# Side-chain replacements in an antibody Fv against a helix-turn-helix domain

The starting design was an antibody Fv modelled against helix-turn-helix domain protein 2 from Achromobacter. All structures and outcomes here were computed, not measured.

Target sequence: MPPETKKRLELFAGRLRAARKGRGWTQARLATVASLGISTVRAIEHGEPSTSIGSYLAVLWALDLDSGIDQLVPADLAAASIGSTPIDTNF

Starting design: VH: EVQLVESGGGLVQPGGSLRLSCAASGFTILDYIMHWVRQAPGKGLEWVASINPKYSAISYADSVKGRFTISADTSKNTAYLQMNSLRAEDTAVYYCARQQNYELPNGTTVNAFLYWGQGTLVTVSS VL: DIQMTQSPSSLSASVGDRVTITCRASQSVFNFVAWYQQKPGKAPKLLIYSASFLESGVPSRFSGSRSGTDFTLTISSLQPEDFATYYCQQTFRRYTFGQGTKVEIK

Folding the sequences together gives this model.
Amino acid sequence: MPPETKKRLELFAGRLRAARKGRGWTQARLATVASLGISTVRAIEHGEPSTSIGSYLAVLWALDLDSGIDQLVPADLAAASIGSTPIDTNF
Amino acid sequence: EVQLVESGGGLVQPGGSLRLSCAASGFTILDYIMHWVRQAPGKGLEWVASINPKYSAISYADSVKGRFTISADTSKNTAYLQMNSLRAEDTAVYYCARQQNYELPNGTTVNAFLYWGQGTLVTVSS
Amino acid sequence: DIQMTQSPSSLSASVGDRVTITCRASQSVFNFVAWYQQKPGKAPKLLIYSASFLESGVPSRFSGSRSGTDFTLTISSLQPEDFATYYCQQTFRRYTFGQGTKVEIK
């Protein structure tokens, strides 16, 4: 796993932990809401890379923070890639 | 003993401003989520705003967003509600409340408002 | 954004009656519901937290239950001191109260 990716994930996990704590939720409450095991919530809050993206999204949803994923891969980029050929006209 | 004492209520004209204070004793507000809840005369309870001072986490009801600002001064153990652009519908008794944030042995969380002040009246009238 | 629809808005009952008050959440709030009692001129008093757990010092005649998005406060045998207004509150996302139920003497 690239070192920069691991560092970004650890910082992201720290922000998830802060968001949970800011709401006054325990890890057990977050696990219940997200339909995850408590060990999975702990792994997510430590930035464990082997934990599925679905589990991270479930945590984000539980914290009311999942809508931001819609901007992670811009919709105009996805629309442009629907065609099999790049739009670049300089080829 | 836990006590919450609100102050700063009074009569103000529409468009005016007031700052409410909630002085806490018997605990450190840094460790708890503090809330403002209002009750218009003869009406029900309406949650207004919350702050978790430790994490600078703040939330507002839609009815007050942009007009009210919740804050905390942990050195004075006091929470505040700055109310600007006041309207007649903001007329209410304003309570501060402390959220309980602990987990029972069976994993059940307690996040209800156990401690309340006695309220301060805000009247917005010409 | 989550609405708590409380019913009835008022009821009349006699001492000794079983009283049932309901709240319906507009979406799932899990068990993150509290119930409060309020008497005129007083701050609300916590009765029930997490849908069904009795706060310390609250009489055992009070109970709470959940069925999906429907939440119920029950007073098994109404006492003179129970004539008050009752509020439900969800605490899952923000802190929305129901509109209240006034319990009056018949």

H: and L: mark the binder's heavy and light chains, each numbered sequentially, and target residues have no prefix. CDR-H2 sat on K21 and G22, while CDR-H3 reached T26 and R29. Light-chain phenylalanines covered W25, R29, V33 and W61, and L:R93 formed a salt bridge with D64.

## Trial 1: H:N101E

H:N101, in CDR-H3, only grazed G24. With glutamate there, the design was expected to bind about as well, and the replacement was not kept. The pose shifted, but H:E101 merely brushed R23 and G24, forming no salt bridge.

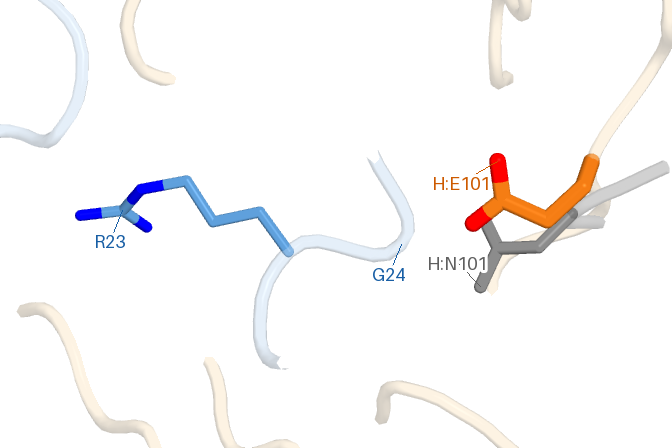
H:N101E near R23 and G24, with the old binder laid onto the new pose; in close-ups, old side chains are gray, new ones orange and target residues blue. Only one of the repeated predictions is pictured each time, with dashes for its possible hydrogen bonds; only those that persist from model to model count as bonds in the text.

## Trial 2: H:A57F and H:N101F

H:A57, in CDR-H2, rested on G22, and H:N101 skimmed G24. The pair was expected to make a stronger binder and was carried forward. H:F57 covered G22 and R23, while H:F101 lay against G24. Glycine leaves backbone exposed for a flat ring to cover, which may have helped at either position.

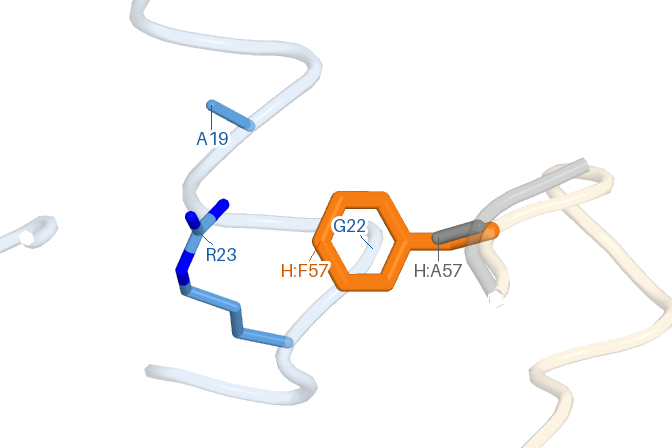
H:A57F beside A19, G22 and R23.

## Trial 3: L:F32V and L:R93K

L:F32, in CDR-L1, packed against R29 and V33. L:R93, in CDR-L3, hydrogen-bonded to the W61 backbone and paired with D64. The variant was expected to be a much weaker binder than the best design so far and was dropped. No reliable pose emerged. Valine has less reach than phenylalanine, and lysine fewer hydrogen-bonding options than arginine, so either could have been responsible.

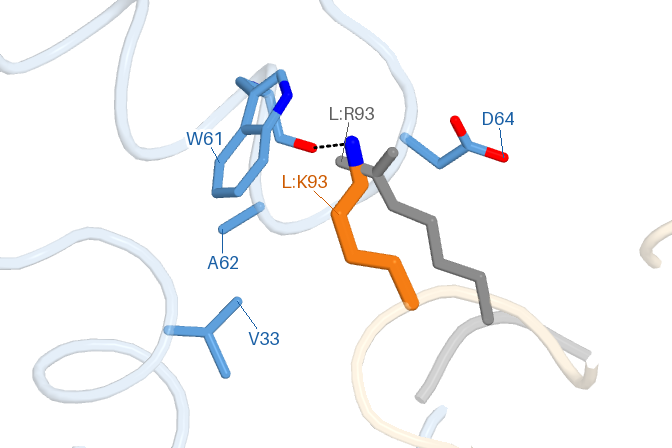
L:R93K with V33, W61, A62 and D64.

## Trial 4: H:Y55W and H:T108V

H:Y55 lay on K21 and G22, while H:T108, in CDR-H3, touched R29 and hydrogen-bonded to T32. A stronger binder was expected, so both replacements stayed. H:W55 extended to A18, and H:V108 gave up the hydrogen bond but packed against A28 and R29. Extra nonpolar contact with these helices plausibly helped, though the contributions could not be separated.

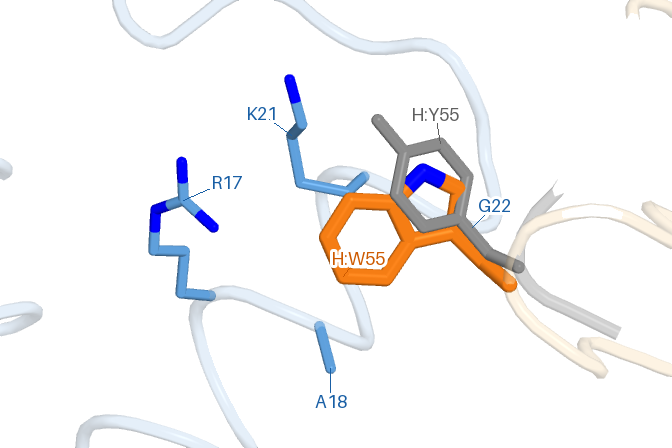
H:Y55W with R17, A18, K21 and G22.

## Trial 5: H:G107S and H:N111Y

In CDR-H3, the H:G107 backbone hydrogen-bonded to T26, and H:N111 to R29. This combination was expected to be a weaker binder and was set aside. H:S107 kept the backbone bond and H:Y111 packed on W25 and R29, but H:T109 lost its bond to the T26 backbone and H:F101 left G24. Added bulk may have disturbed the loop.

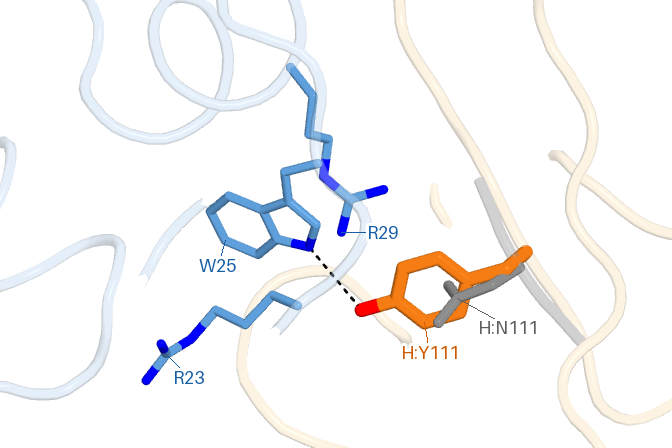
H:N111Y with R23, W25 and R29.

## Trial 6: H:F101I and H:T109K

H:F101 covered G24, and H:T109 hydrogen-bonded to the T26 backbone and, through its own backbone, to R29. The result was expected to be a far weaker binder and was discarded. H:I101 hardly reached G24, and H:K109 touched T26 without either hydrogen bond. Lysine probably fitted poorly where a short hydroxyl side chain had been, although isoleucine may have contributed.

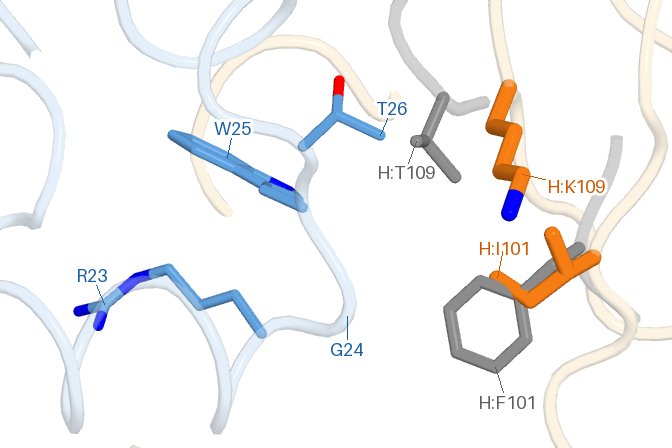
H:T109K and H:F101I with R23, G24, W25 and T26.

## Trial 7: H:T109S

H:T109 lay against T26, with hydrogen bonds to T26 and R29. Serine was expected to give a stronger binder, and this became the best design so far. H:S109 kept those bonds, added one from its backbone to T26, and packed against W25, while H:F101 moved from G24 to T26. Removing the methyl group while retaining the hydroxyl likely let the loop settle closer.

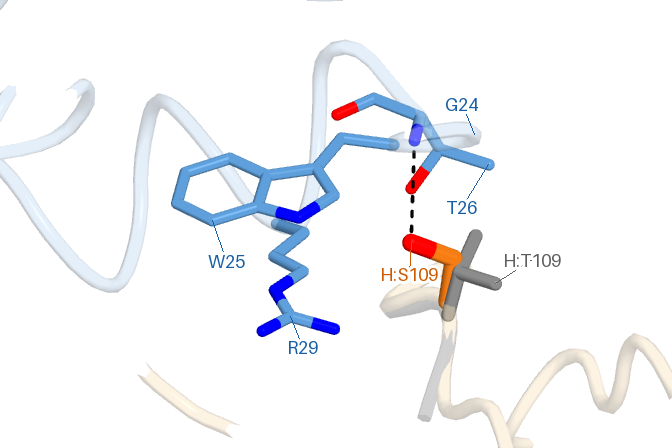
H:T109S with G24, W25, T26 and R29.

## Trial 8: L:R94G

L:R94, in CDR-L3, had no consistent contact with the target. The glycine variant was expected to be a much weaker binder and was rejected. L:G94 made no steady contact either, but H:G107 lost its bond to T26 and H:V108 left A28 and R29, despite gains elsewhere. The arginine may have supported the loops indirectly, or glycine may have loosened CDR-L3.

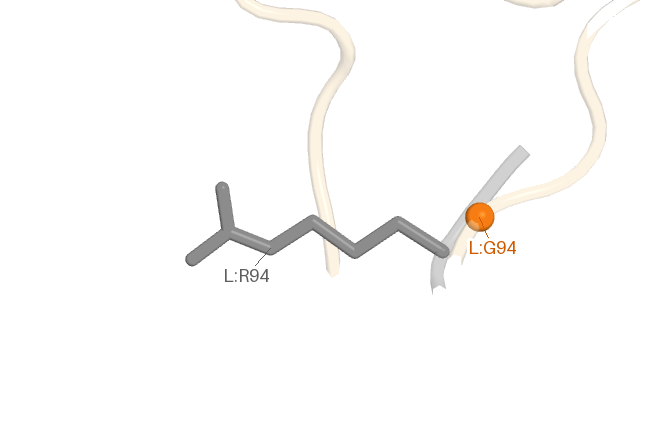
L:R94G, with no target residue close enough to be drawn.

## Trial 9: H:F101K

H:F101 now rested on T26. Lysine left the expected binding essentially unchanged, and phenylalanine stayed. H:K101 only grazed G24 and T26, suggesting that the ring's contact mattered little by this stage.

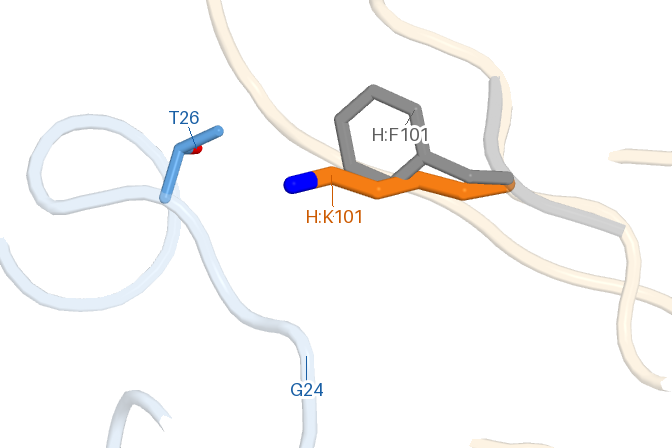
H:F101K near G24 and T26.

## Trial 10: H:N111D and L:T91Y

H:N111 lightly touched R23, G24 and R29, and the backbone of L:T91, in CDR-L3, hydrogen-bonded to R29. Together the replacements were expected to make a far weaker binder, and neither was kept. H:D111 bonded to W25 and formed a salt bridge with R29, and L:Y91 retained the backbone bond. However, H:S109 lost R29 and L:F30 lost V33, perhaps through crowding around R29.

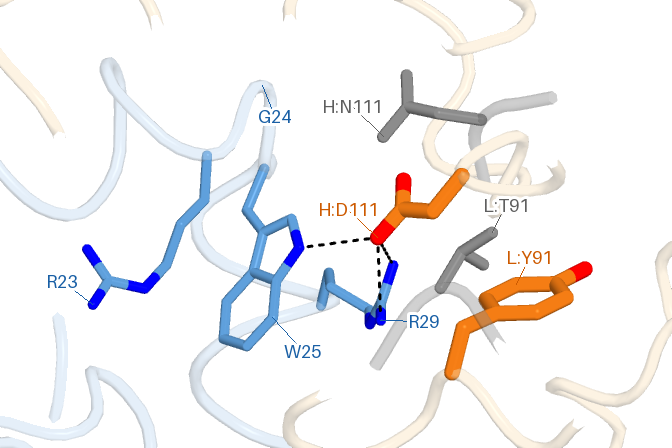
H:N111D and L:T91Y with R23, G24, W25 and R29.

## Trial 11: H:N52D

H:N52, in CDR-H2, packed on G22 and hydrogen-bonded to its backbone. A much weaker binder was expected with aspartate, so asparagine remained. H:D52 scarcely touched G22 and R23, although new contacts appeared elsewhere. Asparagine can donate a hydrogen bond to a helix-end carbonyl, whereas charged aspartate cannot, which likely explained the loss.

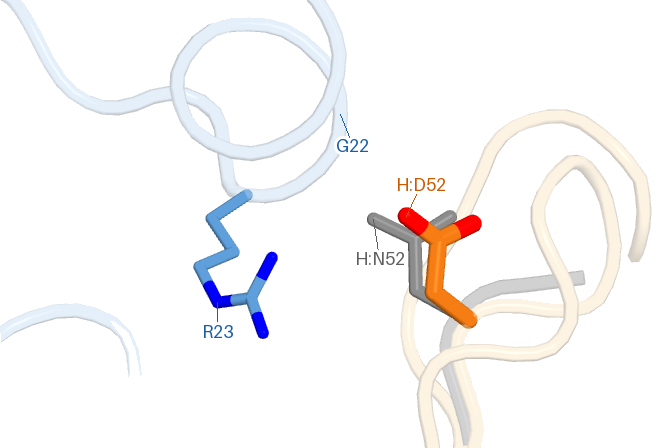
H:N52D near G22 and R23, with the old binder laid onto the new pose.

## Trial 12: H:E103I

H:E103, in CDR-H3, just brushed T26. The isoleucine variant was expected to be a comparable binder and was not adopted. H:I103 was equally peripheral, which probably explained why removing the charge mattered so little.

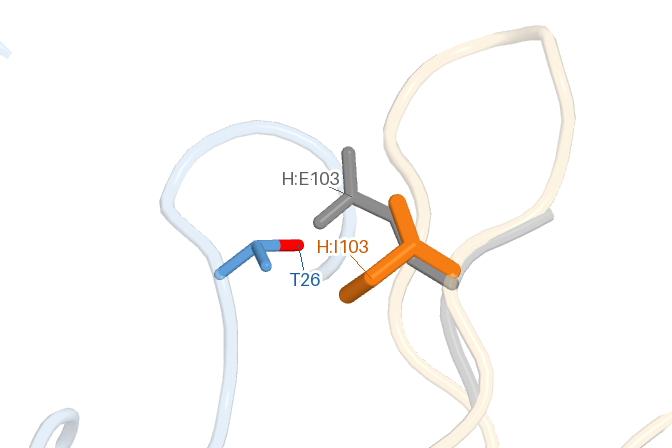
H:E103I near T26.

## Trial 13: H:N106D and L:T91Y

H:N106, in CDR-H3, grazed A28, and the L:T91 backbone bonded to R29. This design was expected to be a far weaker binder and was dropped. H:D106 had no steady contact. L:Y91 kept its bond, but H:S109 lost its W25 packing and its backbone's bond to T26. Tyrosine's bulk was the common suspect with trial 10, though it was never tested alone.

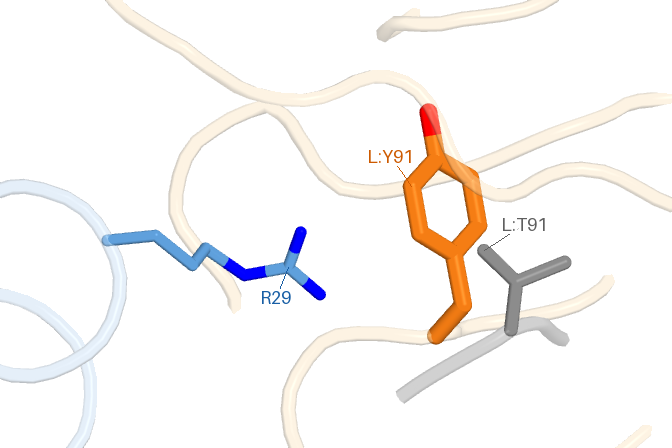
L:T91Y beside R29.

## Trial 14: L:F32E

L:F32 spanned R29 and V33. Glutamate was expected to produce a much weaker binder and was rejected. L:E32 formed a salt bridge with R29, but the pose shifted and CDR-H3 lost several contacts at T26 and A28. A charge pair apparently could not substitute for a ring covering both valine and the arginine side chain.

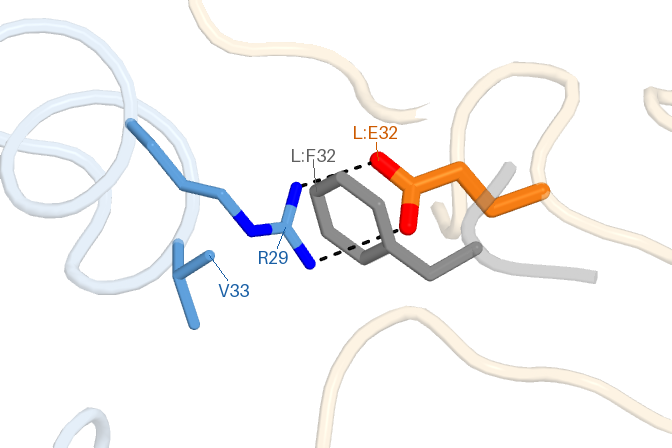
L:F32E with R29 and V33.

## Trial 15: H:S109T and L:F32I

H:S109 engaged W25, T26 and R29, while L:F32 lay across R29 and V33. A far weaker binder was expected, and both replacements were discarded. H:T109 lacked serine's W25 contact and T26 hydrogen bonds, and L:I32 reached only R29. Undoing trial 7 probably explained part of the loss, and isoleucine's shorter reach may have added to it.

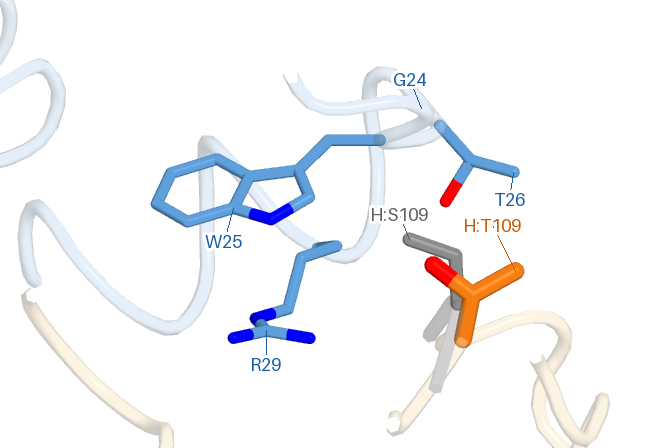
H:S109T with G24, W25, T26 and R29.

## Trial 16: H:W55Y and H:F101K

H:W55 covered A18, K21 and G22, and H:F101 touched T26. Expected binding stayed about level, so the best design so far stood. H:Y55 gave up A18, and H:K101 only skimmed the target. Either ring therefore seemed adequate at H:55, hinting that H:V108 mattered more in trial 4.

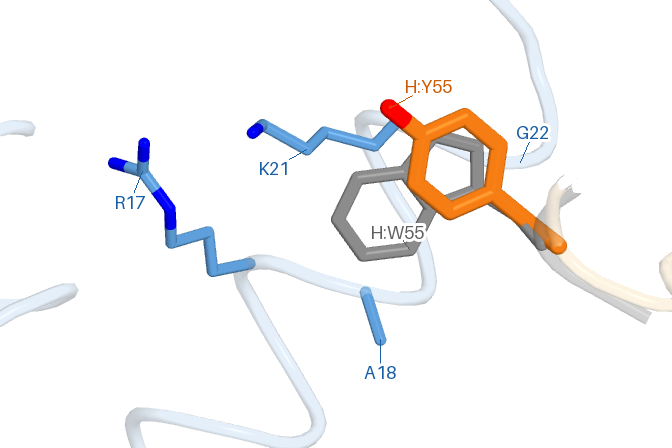
H:W55Y with R17, A18, K21 and G22.

## Trial 17: H:E103I and H:N111D

H:E103 grazed T26, and H:N111 brushed R23, G24 and R29. The pair was expected to be neither a stronger nor a weaker binder and was not retained. H:I103 packed on T26 as H:F101 left it, and H:D111 formed a salt bridge with R29 without evident benefit. Tolerance of aspartate here pointed further toward L:T91Y as the problem in trial 10.

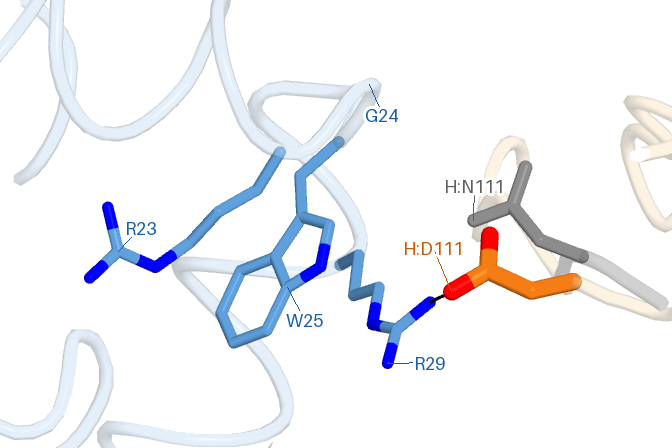
H:N111D with R23, G24, W25 and R29.

## The final design and what the target wants

The best design overall came from trial 7 and carried H:Y55W, H:A57F, H:N101F, H:T108V and H:T109S. It had a confidently predicted interface and was expected to be a much stronger binder than the start.

Final design: VH: EVQLVESGGGLVQPGGSLRLSCAASGFTILDYIMHWVRQAPGKGLEWVASINPKWSFISYADSVKGRFTISADTSKNTAYLQMNSLRAEDTAVYYCARQQFYELPNGVSVNAFLYWGQGTLVTVSS VL: DIQMTQSPSSLSASVGDRVTITCRASQSVFNFVAWYQQKPGKAPKLLIYSASFLESGVPSRFSGSRSGTDFTLTISSLQPEDFATYYCQQTFRRYTFGQGTKVEIK

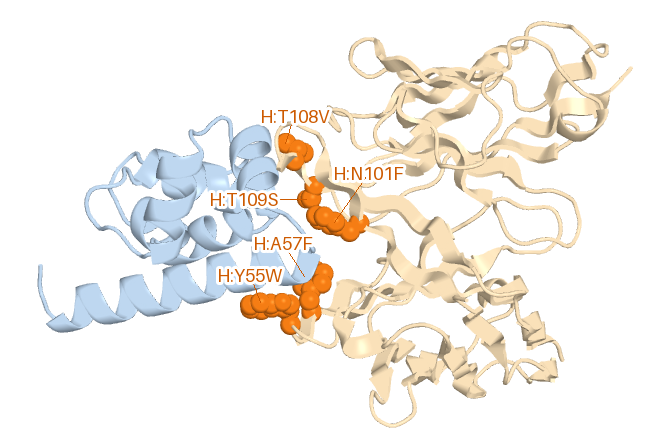
The final complex, with the target pale blue, the binder pale orange and side chains that differ from the start as orange spheres.

The predictions favored a close fit of CDR-H3 along W25 to R29, with a small hydroxyl side chain at H:109, alongside H:G107 and nonpolar H:V108. Around G22, they favored a hydrogen-bond donor at H:52, flanked by aromatic rings at H:55 and H:57. On the light chain, the favored designs kept L:F32 over R29 and V33, a small residue at L:91, L:R93 against W61 and D64, and L:R94 despite its lack of steady contact. H:101 and H:103 were comparatively tolerant.

The predictions argued against acidic residues at H:52 or L:32, glycine at L:94 and, less certainly, bulk at H:109 or L:91. Salt bridges to R29 never came with an improvement, so the modelled target favored close packing and backbone hydrogen bonds over added charge pairs.